# Fitting a nanobody to a helical surface of BPS1

A helical surface poses a chemical problem for a binder. Its backbone hydrogen bonds are largely satisfied within the helices, so recognition depends on side chains: nonpolar ones must be covered without leaving their polar neighbours short of partners. Here the surface belongs to the chloroplastic protein BPS1 of Arabidopsis thaliana, and the binder is a 119-residue nanobody. All structures and binding effects described are computational predictions, with no experimental measurement behind them.

Target sequence: ASSISKLVPKEKSDILTVSWMKQAMESLCETHNGIKTLITDLELPVSDWEDKWVDVYLDISVKLLDLCNAFSSELTRLNQGHLLLQFALHNLEANSPQNLSKAQSSLDSWKQHIVSKNPRIENCRAILSSLVQTLNLPKVKNSAKGKVLMRALYGVKVKTLYISGVFAAAFSGSSQNLMYLTVSNELPWAQSFMEVQNTMNAEIKNIFLSDGLTVLKELEAVASGVKKLYPAIQQGSIDPISLQPLKDSVTELSNGIDLVSKEVDCFFKILLSGRDTLLENLRSMGASTLQATSPKKAAGKNYRGF

Starting nanobody: EVQLVESGGGLVQPGGSLRLSCAASGFTFSSYWMHWVRQAPGKGLEWVATINQDGSEKDYVASVKGRFTISRDNAKKSLYLQMNSLRAEDTAVYYCARGPYWSGWFDYRGQGTLVTVSS

Residues are numbered sequentially along each chain, without an antibody numbering scheme.

In the starting model, the nanobody's framework supplies much of the interface. Its V37 rests on target L83, L45 on target Q80 and L83, and W47 on target F87 and H90. Backbone hydrogen bonds link binder G44, L45 and W47 to the target.

Two of the binder's complementarity-determining loops (CDRs) also take part. In CDR2, E57 forms a hydrogen bond with target Q98 and a salt bridge with target K102, while D59 lies against target H90 and hydrogen bonds to it. In CDR3, W102 meets target K102, W105 covers target Q80, L84 and H113, and F106 touches target L83. Each step modifies the best design so far, called the current lead.

## CDR1, CDR2 and the tip of CDR3

Step 1 makes the W33Y/N52K variant, which is predicted to associate with the target about as readily as the starting design. The substitutions shrink an aromatic side chain in CDR1 and add a positive charge in CDR2, but neither position holds a lasting contact before or after. Elsewhere, binder Y101 gains packing with target S109 and binder W105 with target G81, while binder D59 loses its packing with target H90. The starting design remains the lead.

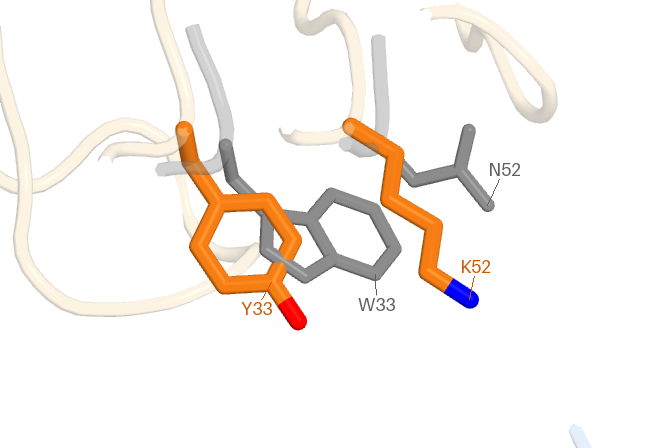
The W33Y/N52K substitutions, with old side chains in gray and new ones in orange; target residues, blue in close-ups, are too distant to appear here. In every panel, a dashed line is a polar contact in that particular model; the text follows the consensus of the predictions, so the two can differ.

Step 2, W102F, brings no predicted gain and no loss. The tryptophan lies against target K102, whereas the smaller phenylalanine meets target F87, K102 and S105. Either ring can apparently cover the hydrocarbon portion of the lysine, and touching more neighbours need not improve a design. The lead keeps W102.

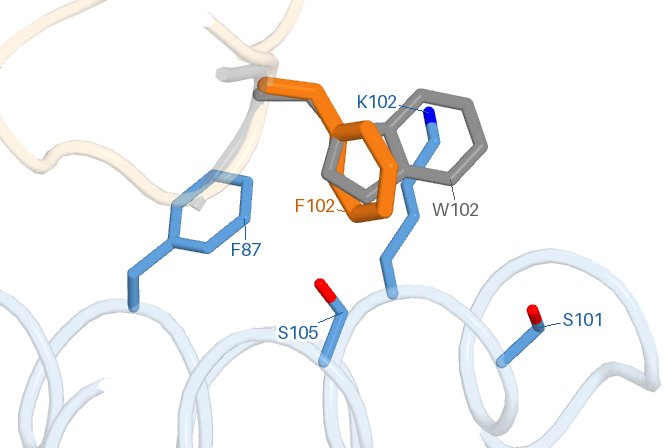
Binder W102F beside target F87, S101, K102 and S105.

## The framework and the loop periphery

In step 3, A62S is engineered into the current lead and is predicted to preserve binding. This framework position makes no sustained contact as alanine or serine. New contacts appear at the target's C terminus, where binder L45 and Y95 meet target F306 and binder R109 hydrogen bonds to the backbone of target G305. Chain ends are often mobile, which may be why these bring no evident benefit. A62S is set aside.

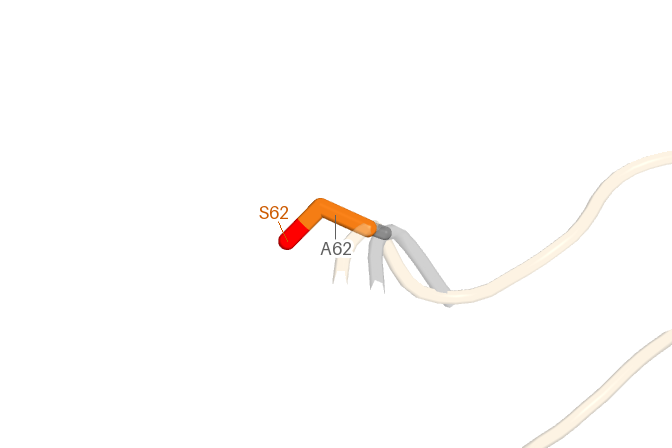
Binder A62S, with no target residue near enough to draw.

In step 4, the W33Y/Y108L variant gains predicted affinity and becomes the current lead. Both substitutions reduce aromatic bulk, one in CDR1 and one at the end of CDR3. Neither position engages the target consistently in either design, so the contacts do not explain the gain, and this step alone cannot assign it to either substitution.

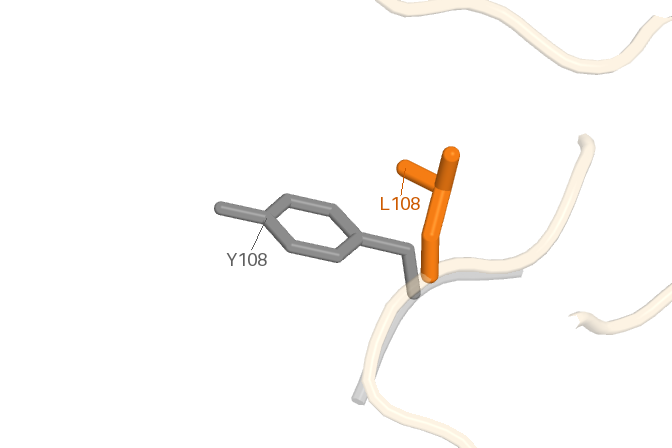
Binder Y108L, with no target residue within drawing range.

## CDR3 and the patch around target F87

Step 5 produces the G104L variant, expected to associate less readily than the current lead. The glycine only grazes target L83 and F87. Leucine does settle against L83, but the loop's other contacts rearrange. Binder W102 leaves target F87 and K102, its partners in the current lead, for target L84. Binder S103 also loses target F87, and binder Y101 moves onto the vacated residues. The added packing seems not to repay this disturbance, and G104 stays.

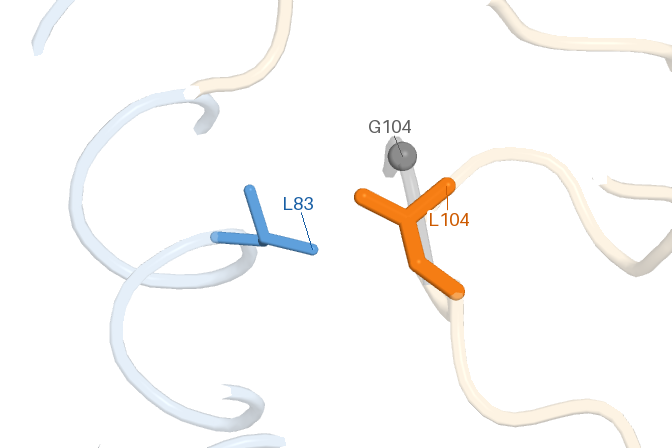
Binder G104L beside target L83, with the old binder superimposed on the new pose.

Step 6, G104I, is dropped because it is predicted to bind worse. Isoleucine gives up glycine's light touch on target L83 and F87 and finds no stable partner. Binder W102 again loses target K102 and gains target L84, while binder Y101 packs against that lysine and hydrogen bonds to its backbone. Binder S103 loses target F87, and binder W105 loses target Q80. Together, the two replacements suggest that glycine's small size or backbone freedom lets its neighbours sit well.

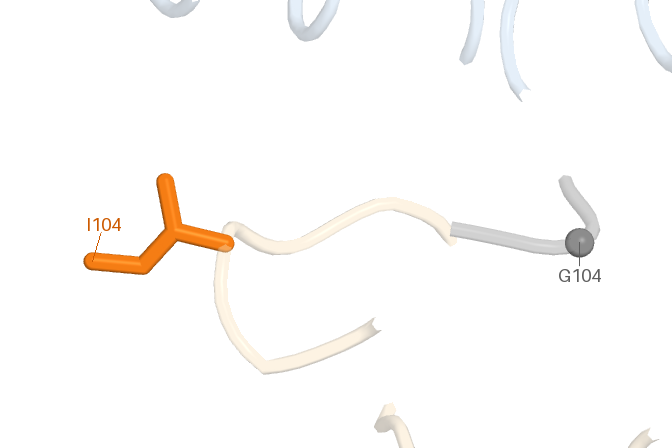
Binder G104I, with the old binder overlaid on the new pose and no target residue close enough to show.

In step 7, introducing Y101D tightens modelled binding, and the variant becomes the current lead. The tyrosine only brushes target S105 and S109, and the aspartate has no persistent contact. A small charged group may suit this position better than a ring with little to cover, but that is an inference: no new interaction accounts for the gain.

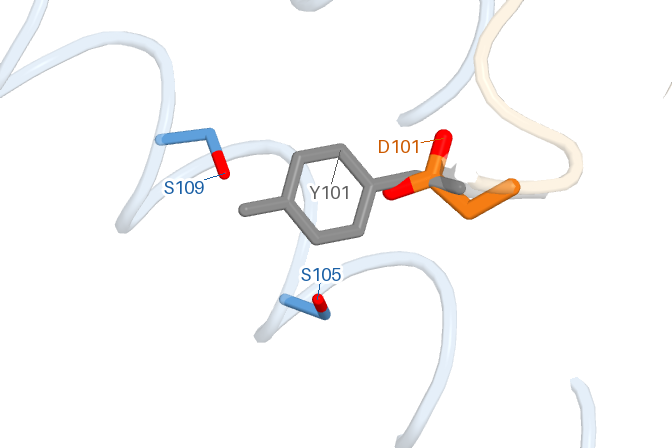
Binder Y101D with target S105 and S109.

## CDR2 and the surrounding loop positions

In step 8, the D59H/W102V variant suffers a large loss of predicted affinity and is discarded. In the lead, binder D59 packs against and hydrogen bonds to target H90, while binder W102 covers target F87 and K102. The variant cannot be placed reliably on the target, so its contacts are unknown. Histidine removes a carboxylate suited to accepting a hydrogen bond, and valine lacks the reach of an aromatic ring. Either change, or both, could be responsible.

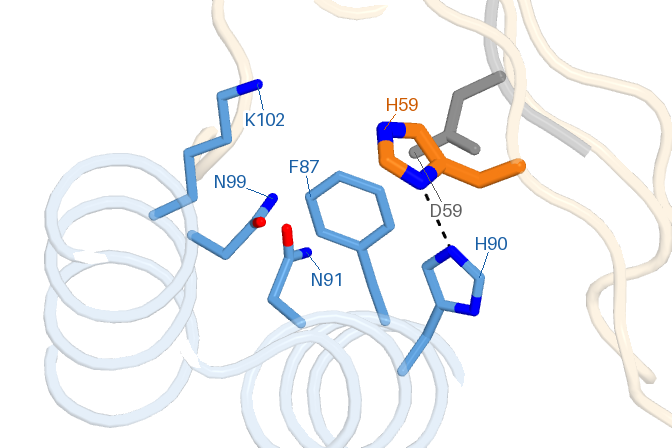
Binder D59H with target F87, H90, N91, N99 and K102.

Step 9 makes N52K alone, giving a variant predicted to associate slightly more readily than the current lead. Neither asparagine nor lysine keeps hold of the target here, and binder W105 loses its contact with target H113, so the contacts leave the small gain unexplained. N52K is carried forward alongside W33Y, Y101D and Y108L.

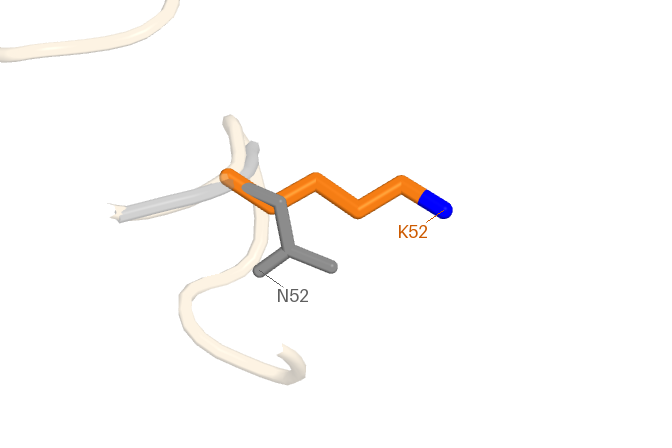
Binder N52K, with the target too distant to be drawn.

Step 10, K52N/K58T/L108Y, yields neither gain nor loss in predicted binding. It reverses two accepted substitutions and removes another CDR2 lysine, all at positions without steady contacts before or after. Any advantage of binder K52 is apparently small enough to vanish in this combination. The lead is unchanged.

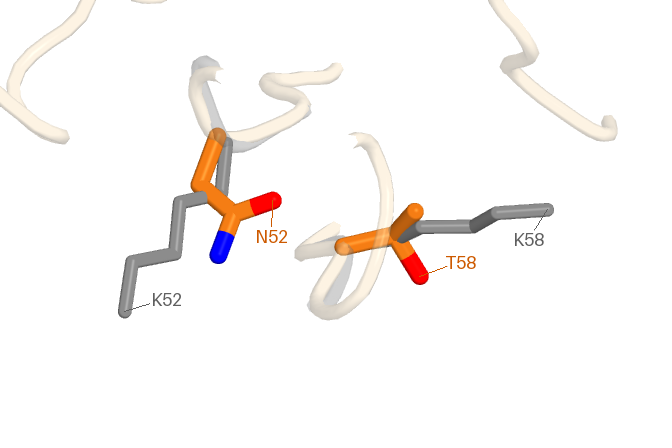
Binder K52N and K58T, with no target residue near enough to appear.

In step 11, building Y33F/K52N/L108Y into the current lead loosens computed binding, and the variant is rejected. None of these positions engages the target steadily in either design, and new packing between binder L45 and target N79 does not explain a loss. The two reversions were tolerated in step 10, which points toward removal of the hydroxyl from binder Y33. That step also included K58T, however, so the comparison does not isolate Y33F.

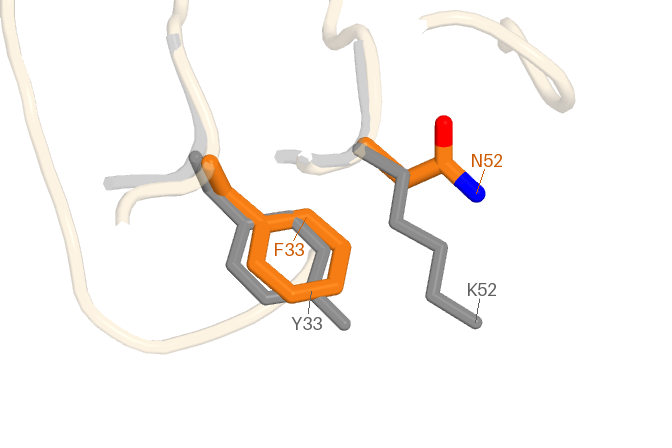
Binder Y33F and K52N, with no target residue in range.

## The base and tip of CDR3

In step 12, the L108Y variant keeps its predicted affinity, and the lead retains leucine. Neither side chain makes a lasting contact. Because this reversion has little effect alone, W33Y becomes the likelier contributor in step 4. Yet W33Y brought no gain when paired with N52K in step 1, so its value may depend on the surrounding sequence.

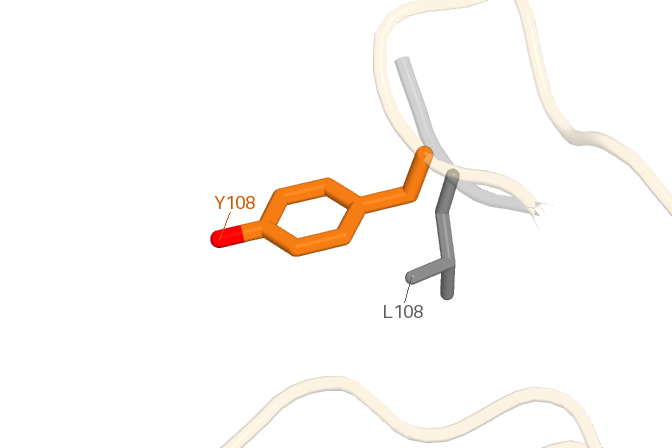
Binder L108Y, with no target residue close enough to include.

Step 13 gives the D59N/S103F variant, expected to associate far less readily than the current lead, and it is not retained. No trustworthy bound arrangement emerges for it. In the lead, binder D59 pairs with target H90 and binder S103 rests on target F87. Asparagine keeps aspartate's approximate shape but removes its charge, while phenylalanine may crowd the space that serine occupies. The two effects cannot be separated.

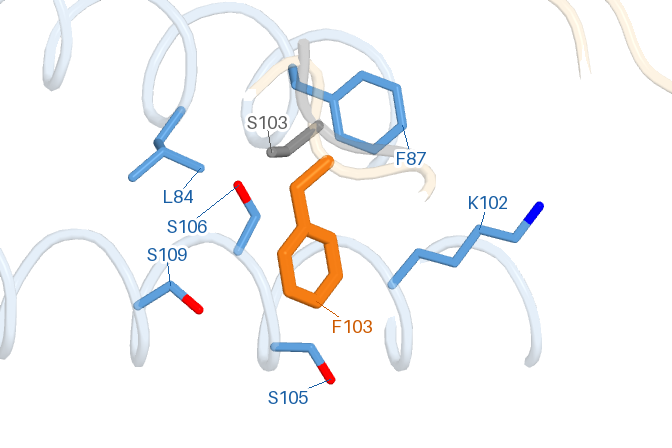
Binder S103F among target L84, F87, K102, S105, S106 and S109.

Step 14, W102Y/S103W, is predicted to bind far worse and is dropped. Binder position 102 loses its hold on target F87 and K102. The new W103 keeps serine's contact with target F87, spreads over target S101, K102, A103 and S105, and makes a backbone hydrogen bond with the last of these.

The binder also shifts. Its L45 gains packing with target N79, its E57 a salt bridge with target K102, and its W105 a hydrogen bond with target S109. However, W105 leaves target Q80 and L84, and binder F106 loses its backbone hydrogen bond with target Q80. The new contacts appear to be poor compensation for unseating CDR3.

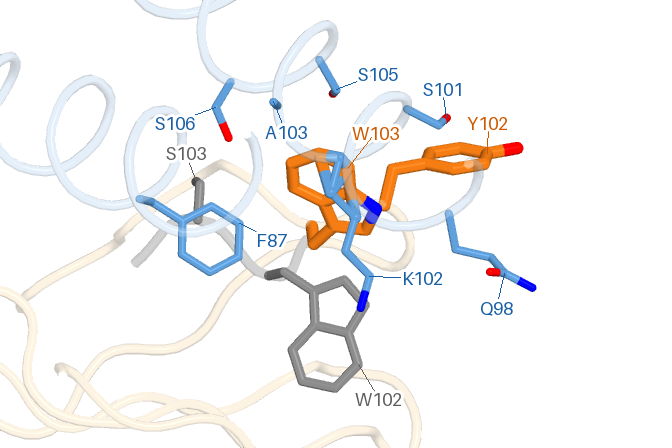
Binder W102Y/S103W near target F87, S101, K102, A103 and S105, with the old binder superimposed on the new pose.

## The interface as a whole

The best design overall is the lead from step 9, W33Y/N52K/Y101D/Y108L. It is predicted to bind far better than the starting nanobody, and its interface is modelled with confidence.

Final nanobody: EVQLVESGGGLVQPGGSLRLSCAASGFTFSSYYMHWVRQAPGKGLEWVATIKQDGSEKDYVASVKGRFTISRDNAKKSLYLQMNSLRAEDTAVYYCARGPDWSGWFDLRGQGTLVTVSS

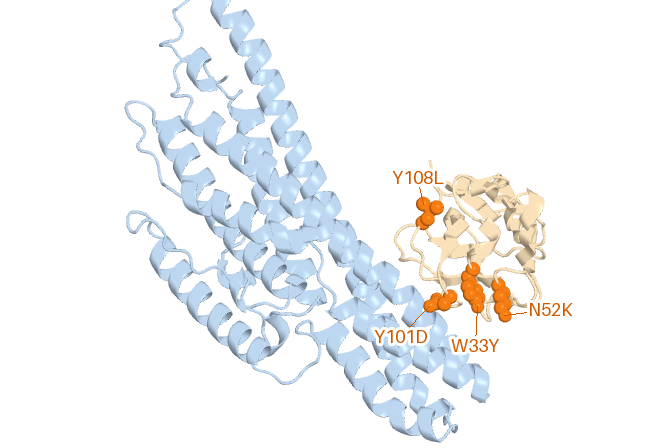
The whole final complex, with the target in pale blue, the binder in pale orange and side chains that differ from the start as orange spheres.

The predictions favor a binder that covers the target's nonpolar side chains while hydrogen bonding to their polar neighbours. In the framework, this means aliphatic V37 and L45 against target L83, and aromatic W47 against target F87 and H90. Backbone hydrogen bonds join binder G44 to target D258, binder L45 to target N79 and Q86, and binder W47 to target Q86. In CDR2, aspartate at 59 partners target H90, although it was replaced only in combinations.

In CDR3, the predictions favor tryptophan or phenylalanine at 102 against target F87 and K102, followed by a small serine at 103 and glycine at 104. The aromatic W105 and F106 then cover target Q80, L83 and L84. The changes to avoid are branched aliphatic side chains at binder 104 and paired replacements among binder 59, 102 and 103 like those tried here.

The predicted gains come from binder positions with no steady target contact. Aspartate at 101 has the clearest support, tyrosine at 33 has indirect support, lysine at 52 offers a slight benefit, and 108 accepts leucine or tyrosine. For this site, the predictions favor preserving the contacting core and adjusting the residues around it.